Biochemist: The target is a pentapeptide repeat-containing protein from Gordonia lacunae.

Target sequence: MIIDNRVDVDPEKDFTGADLSGAYIRTSMIRPNFTDATLRDASLEYISLWGANFTRADASGTYFTDSNLTNANLTDARFGRTRLVRTNLTGATLTGVHLSGAIVFYADFSRVKGMTREDFDAAGTIGEPEVYPPSGPGVTPGAGSSMFGSS

Starting binder: MITKEELETLLKQAEAEDPDFLKNLSKKTKSFDKPQKKRLRKAAENRGPIEASFAEALKEMLKEME

Predicted complex (target, then binder):
């Protein structure tokens, strides 16, 4: 399915529970609702999805290259094997998100909620983002190599 | 350092479109050296399927080990 980009002031992009697997979406949207939607292997590249709600969505294998997911809600979403190359995730909520195999080169995880840097390091992503999630409490940088008590 | 055997296994998985390829690649991230990581990063910038782009990068790494 292809949704073309257009100038549109109507924000009623409610895809709750929709099956958009394999869809090509080229229209930017403000706060679209993908709650419980299935977007497996869809393409949402080069668009803004500011404030999108992906709660419990299955976006496995979806392409988000060069897209804006600022302030998106990914709570309990499946984002495994996604392409998040140069994707802006600033301020997104990542509580319970599944990211195994997601490709994150140059992605921006500034100020994300619900996932610390430590959680991210264990999430099974591929590549190095531009900005990592914030570190959890109590982490003190200090040791360089494997030496304990000495630097 | 990733071994030649590990690279060959990953390449076969990429070429077979093994559903676990990216998961397995992620587990080997720390085994790649700086030039190899650069090849993966450049591959991720290509348009098209990431498995095919990573397969090309892995082939080049294997050629460098011969």
């Amino acid at each position: 399915m292809i949704i073309d980009n257009r100038v549109d002031v109507d924000p009623e992009k409610d895809f709750t529970g929709a099956d958009l697997s394999g869809a090509y979406i080229r229209t930017s949207m403000i706060r679209p609702n993908f709650t419980d939607a299935t977007l497996r292997d869809a393409s949402l590249e080069y668009i803004s999805l500011w404030g999108a709600n992906f709660t419990r969505a299955d976006a496995s294998g979806t392409y988000f290259t060069d897209s804006n997911l600022t302030n998106a809600n990914l709570t309990d979403a499946r984002f495994g094997r996604t392409r998040l190359v140069r994707t802006n995730l600033t301020g997104a909520t990542l509580t319970g998100v599944h990211l195994s195999g997601a490709i994150v080169f140059y992605a921006d995880f500034s100020r994300v909620k619900g996932m610390t840097r430590e959680d991210f390091d264990a999430a099974g992503t591929i590549g190095e983002p531009e900005v990592y999630p914030p570190s959890g409490p109590g982490v003190t940088p200090g040791a360089g190599s494997s030496m304990f008590g000495s630097s | 350092m990733i071994t030649k055997e590990e690279l060959e296994t990953l390449l076969k998985q990429a070429e077979a479109e093994d559903p676990d390829f990216l998961k397995n690649l992620s587990k080997k991230t720390k085994s790649f050296d700086k030039p190899q990581k650069k090849r993966l990063r450049k591959a991720a910038e290509n348009r098209g399927p990431i498995e095919a782009s990573f397969a090309e990068a892995l082939k080049e790494m294997l050629k460098e080990m011969e």

All structures and binding effects discussed here are computed predictions, not measurements.

What do the binder replacements L40I and A44D do?

Structural biologist: In helix 3, Leu40 grazes the target's Phe105 and Ala44 rests against it. The design is predicted to bind worse, with no reliable placement on the target. Aspartate may be unwelcome beside an aromatic ring, though either replacement could be responsible.

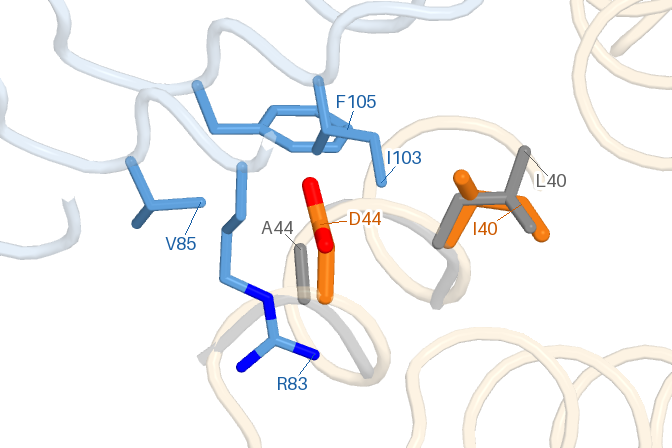
L40I and A44D overlaid on the earlier pose near the target's Ile103 and Phe105, with old side chains gray, new ones orange and target residues blue. These views use one predicted model apiece and draw its polar contacts as dashes; the discussion ignores those that don't recur across predictions.

Biochemist: What about R41A, from the starting binder?

Structural biologist: Arg41, in helix 3, lies against the target's Phe105 and Tyr106 and hydrogen-bonds to the tyrosine. The replacement is predicted to improve binding greatly, making this the current lead. Alanine still touches both rings, and the binder shifts: its Thr29 gains a hydrogen bond to the target's Gly127 backbone and its Lys37 reaches Phe105, while Ala44 leaves that ring. Removing the long side chain probably lets the helix settle more favorably.

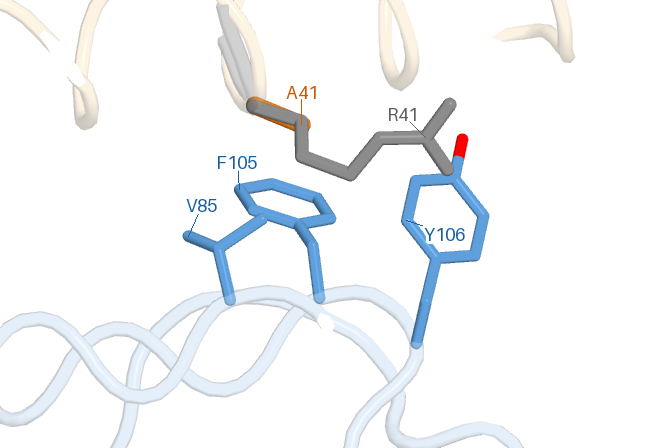
R41A beside the target's Phe105 and Tyr106, with the old binder overlaid on the new pose.

Biochemist: And adding L40V and E45N?

Structural biologist: The binder's Leu40 now leans on the target's Phe105, and its Glu45 forms a salt bridge with the target's Arg86. This design scores far below the current lead and has no dependable pose. Valine has less reach and asparagine has no charge, so both contacts may suffer.

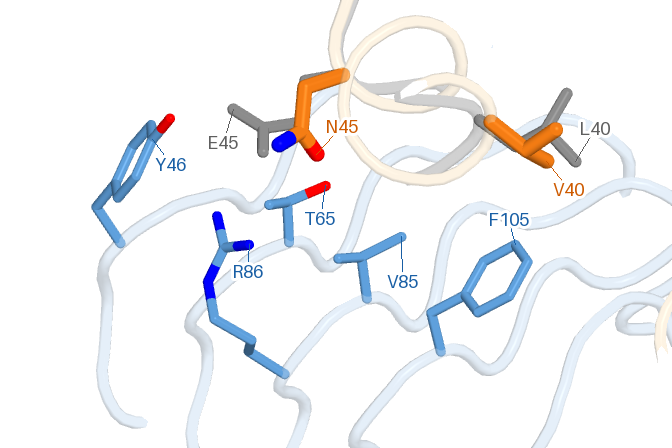
L40V and E45N near the target's Arg86 and Phe105.

Biochemist: How do A44K and E45I fare?

Structural biologist: The binder's Ala44 touches the target's Ile103 and makes a backbone hydrogen bond to Arg83, while its Glu45 pairs with Arg86. Predicted binding is much worse, and the docking is uncertain. The pair removes a negative charge and adds a positive one near the target's arginines, which plausibly causes repulsion.

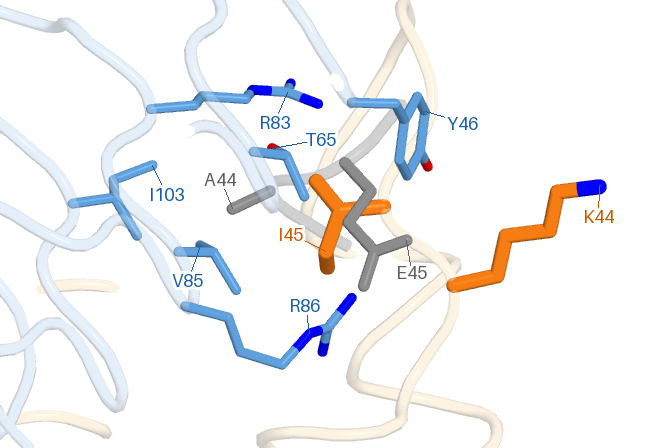
A44K and E45I near the target's Arg83, Arg86 and Ile103.

Biochemist: What happens with L25N, K30E and N46D?

Structural biologist: In helix 2, Leu25 contacts the target's Ile126, and Lys30 sits near the like-charged Arg117. The binder's loop residue Asn46 brushes the target's Tyr63 and Arg83. The design is a far poorer predicted binder. Asp46 gains a backbone hydrogen bond to Tyr63, but Asn25 makes no lasting contact, and Glu30 meets another like charge, the target's Glu128. The binder's Ser26 and Thr29 also lose contacts with the target's Thr125 and Gly127, suggesting that helix 2 loosens.

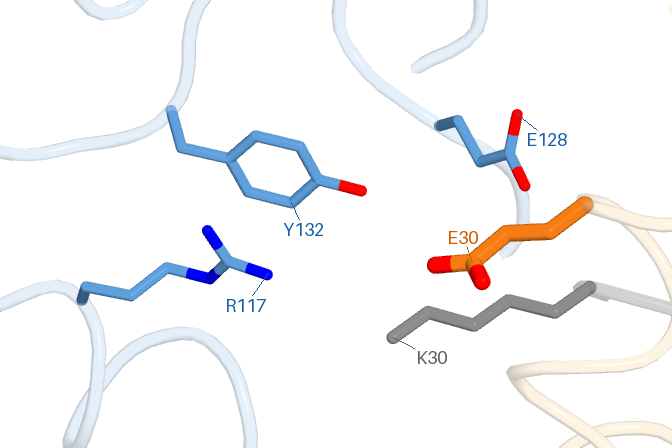
K30E near the target's Arg117 and Glu128.

Biochemist: What about L25G with R47L?

Structural biologist: The binder's Leu25 covers the target's Ile126. Its loop residue Arg47 hydrogen-bonds to the target's Tyr24 and Ser43, lies against Tyr24 and Tyr63, and forms a salt bridge with the target's own Glu45. The pair is predicted to impair binding severely, and no convincing complex emerges. Leucine cannot supply those polar bonds, and glycine likely costs both hydrophobic contact and helix stability.

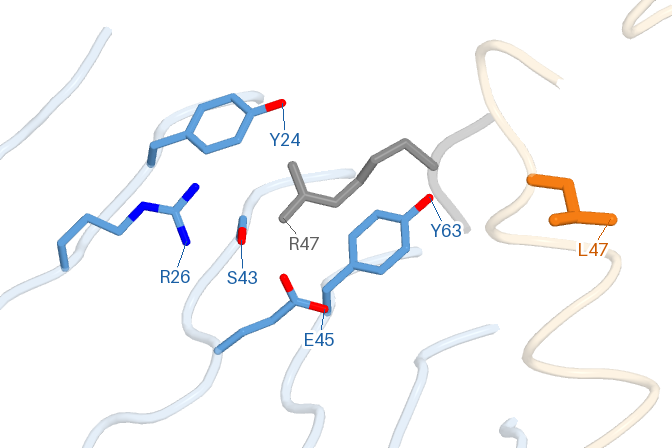
R47L overlaid on the earlier pose near the target's Tyr24, Ser43, Glu45 and Tyr63.

Biochemist: And A41G?

Structural biologist: The binder's Ala41 nestles against the target's Phe105 and Tyr106. With glycine, the design scores far below the current lead and cannot be placed reliably. Since alanine also beats arginine, this spot seems to favor a small side chain over none. The methyl group may both fill space and steady the helix.

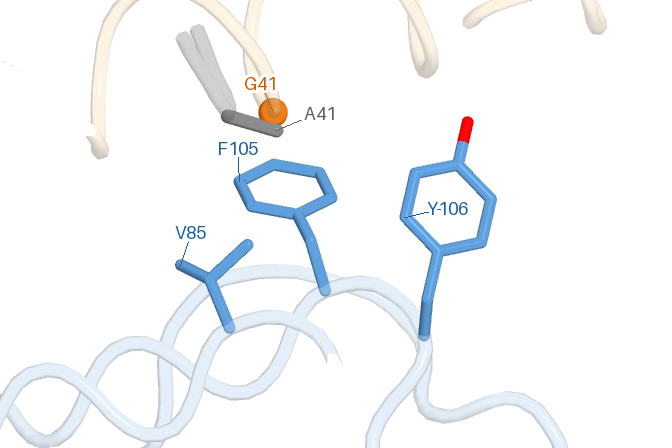
A41G beside the target's Phe105 and Tyr106.

Biochemist: What comes of A44K, E45Q and F54L?

Structural biologist: The binder's Ala44 meets the target's Arg83 and Ile103, and its Glu45 pairs with Arg86. Phe54, in helix 4, spans the target's Ile103 and Ile126. The design is predicted to bind much worse, with its position unresolved. Glutamine keeps glutamate's shape without its charge, but the added lysine or the lost ring could matter just as much.

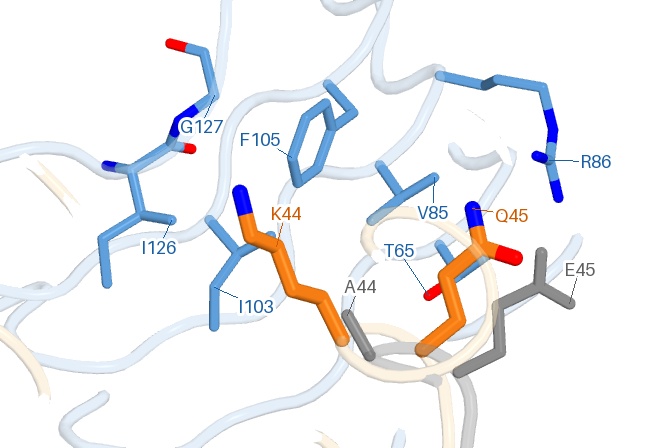
A44K and E45Q overlaid on the earlier pose near the target's Arg86 and Ile103.

Biochemist: How about N46S and I50L?

Structural biologist: The binder's Asn46 only skims the target's Tyr63 and Arg83, while Ile50, in helix 4, sits against Arg83 and Ile103. This design is a better predicted binder and becomes the current lead. Ser46 makes a backbone hydrogen bond to Tyr63, and Leu50 keeps isoleucine's contacts while also reaching the target's Arg81. Leucine's shape may better fit the hydrocarbon stems of those arginines, although the gain could come from either replacement.

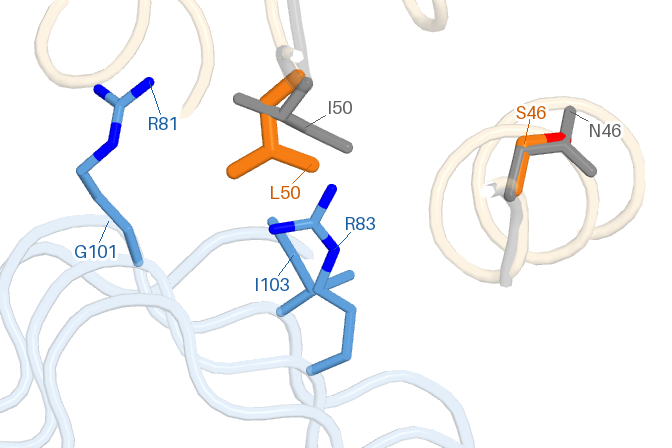
N46S and I50L, with the target's Arg81, Arg83 and Ile103.

Biochemist: From there, what do E45R, L50V and F54A do?

Structural biologist: The binder's Glu45 touches the target's Thr65 and pairs with Arg86. Its Leu50 contacts Arg81, Arg83 and Ile103, and its Phe54 also meets Ile103. The replacements are predicted to impair binding greatly, leaving no trustworthy pose. Reversing the charge probably repels Arg86, while the smaller side chains would leave Ile103 less covered.

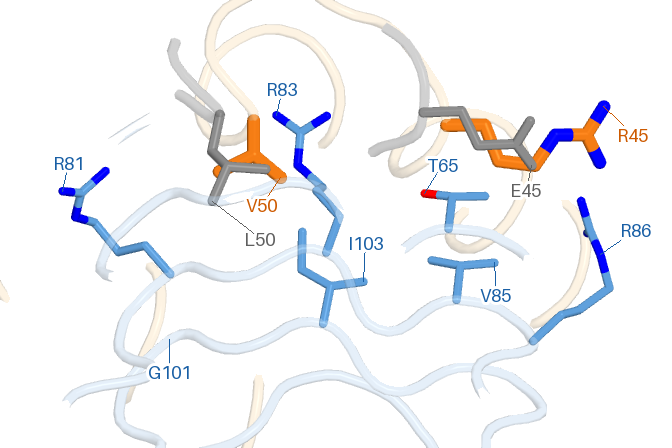
E45R and L50V near the target's Arg81, Arg83, Arg86 and Ile103.

Biochemist: And A44V with P49D?

Structural biologist: The binder's Ala44 touches the target's Ile103 and bonds through its backbone to Arg83, which the binder's loop residue Pro49 just grazes. The design scores far below the current lead. Val44 keeps the hydrogen bond but loses Ile103, and Asp49 still only grazes Arg83. Elsewhere, the binder's Phe54 gains the target's Ile126 and its Ser26 leaves Gly124. These modest changes do not explain so large a drop, though losing proline may relax the loop.

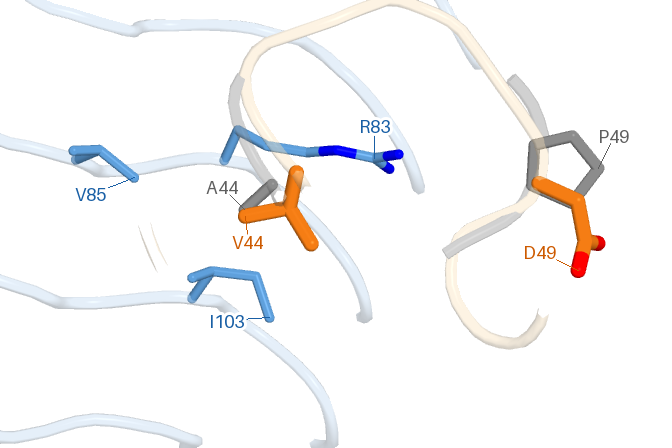
A44V and P49D near the target's Arg83 and Ile103.

Biochemist: What about R47P and L50D?

Structural biologist: The binder's Arg47 engages the target's Tyr24, Ser43, Glu45 and Tyr63, and its Leu50 lies across Arg81, Arg83 and Ile103. This is a much poorer predicted binder, without a credible docking. Proline cannot reproduce arginine's bonds, and aspartate, despite the nearby positive charges, probably makes a poor partner for Ile103.

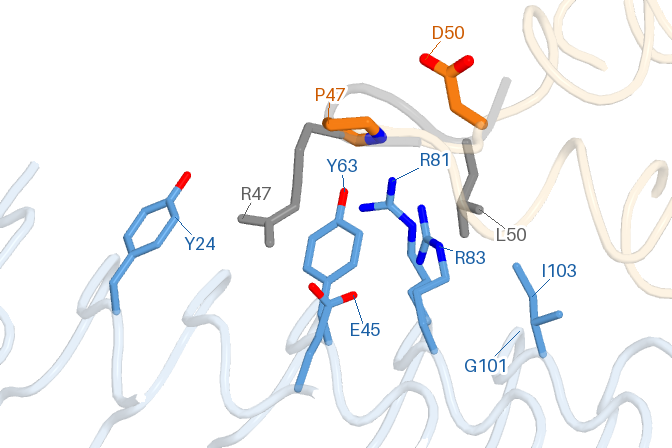
R47P and L50D near the target's Tyr24, Glu45, Tyr63, Arg83 and Ile103.

Biochemist: How do E45I, L50H and F54Y fare?

Structural biologist: The binder's Glu45 holds the target's Arg86, while its Leu50 and Phe54 share Ile103. Binding is predicted to be far worse, and the model settles on no clear arrangement. Isoleucine cannot form the salt bridge, and the other replacements bring polar groups to a hydrophobic patch, so any of them may contribute.

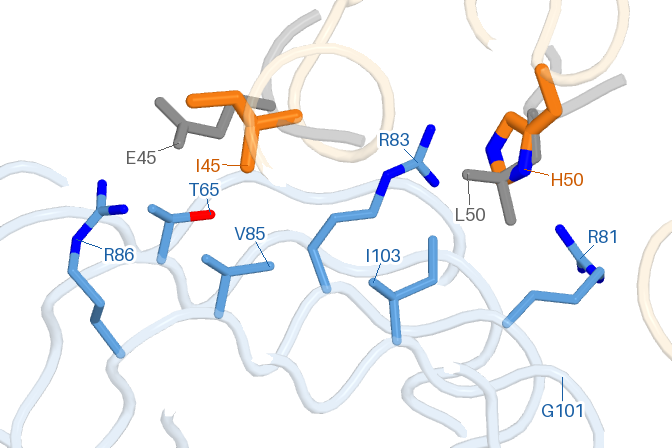
E45I and L50H near the target's Arg83, Arg86 and Ile103.

Biochemist: What happens with L22Y and E45D?

Structural biologist: Leu22, in helix 2, contacts the target's Arg81 and Ile126, and the binder's Glu45 meets Thr65 and Arg86. The design scores far below the current lead, with no secure pose. Aspartate keeps the charge but may be too short for the salt bridge, or tyrosine may crowd the space that leucine fills.

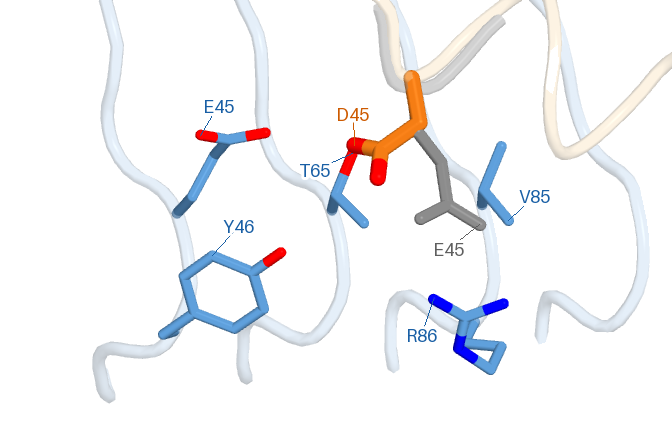
E45D overlaid on the earlier pose near the target's Thr65 and Arg86.

Biochemist: And L22D, T29K and A44G?

Structural biologist: The binder's Leu22 sits against the target's Arg81 and Ile126. Thr29, also in helix 2, touches the target's Gly127 and Glu128 and hydrogen-bonds to the Gly127 backbone, while the binder's Ala44 meets Arg83 and Ile103. The design is predicted to bind much worse, and its placement is doubtful. Putting a charge against Ile126 is a plausible cause, but nothing isolates it.

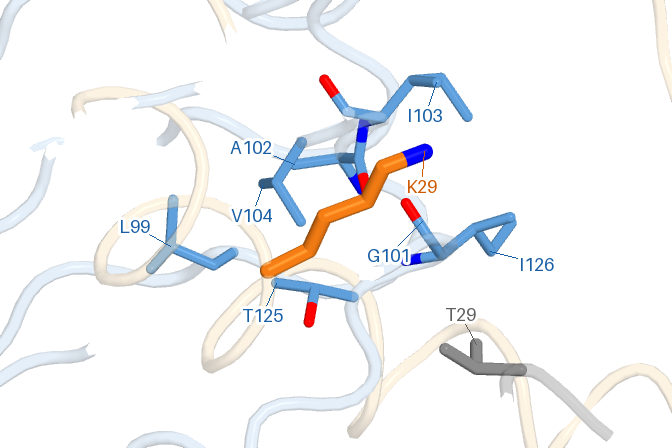
T29K overlaid on the earlier pose near the target's Ile103, Thr125 and Ile126.

Biochemist: What about T29Y, A44G and S53V?

Structural biologist: The binder's Thr29 meets the target's Gly127 and Glu128, its Ala44 meets Arg83 and Ile103, and Ser53, in helix 4, has no consistent partner. The combination is predicted to improve binding and becomes the current lead. Tyr29 gives up the hydrogen bond but reaches the target's Phe105, which the binder's Lys37 and Leu40 leave. Gly44 keeps the backbone bond to Arg83, and Val53 brushes that arginine. The binder's Glu45 also gains the target's Val85, and its Ser46 backbone bonds to Arg83. The new aromatic contact may help, though no replacement can be credited alone. Glycine is evidently tolerated at 44 here, which casts more suspicion on L22D and T29K in the previous design.

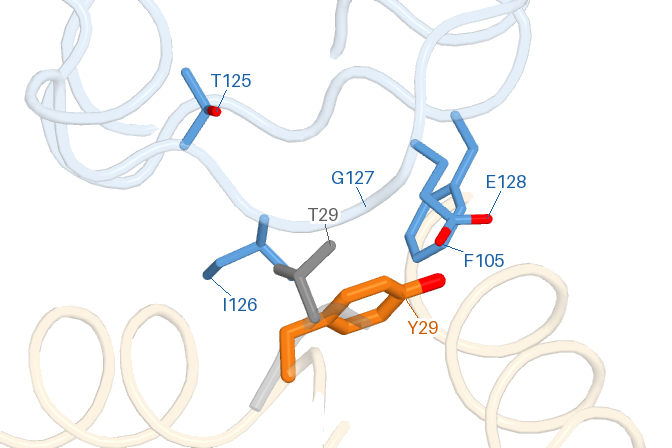
T29Y near the target's Phe105, Gly127 and Glu128.

Biochemist: Which design is best overall?

Structural biologist: This one, carrying T29Y, R41A, A44G, N46S, I50L and S53V. It is predicted to bind far better than the start, with a confidently modelled interface.

Final binder: MITKEELETLLKQAEAEDPDFLKNLSKKYKSFDKPQKKRLAKAGESRGPLEAVFAEALKEMLKEME

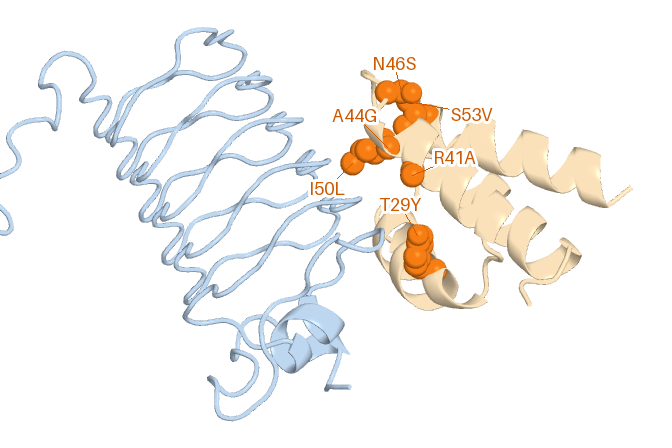
The whole final complex, with the target pale blue, the binder pale orange and side chains that differ from the start as orange spheres.

Biochemist: So what does this target want from a binder?

Structural biologist: The predictions favor nonpolar cover for the target's Ile103 and Ile126, supplied by the binder's Leu22, Leu25, Leu50 and Phe54. They favor alanine at binder position 41, against the target's Phe105 and Tyr106, and accommodate tyrosine at 29 beside Phe105.

Around these, the binder's Glu45, Glu51 and Lys37 pair with the target's Arg86, Arg81 and Glu128, respectively. Its Arg47 engages the target's Tyr24, Ser43 and Glu45, and its backbone at 44, 46 and 48 hydrogen-bonds to Arg83.

The predictions disfavor arginine or glycine at 41, anything larger than alanine at 44, polar or smaller replacements in the hydrophobic cover, and giving up the binder's Glu45 or Arg47. Only the preference at 41 rests on single replacements; the rest is inferred from combinations and modelled contacts.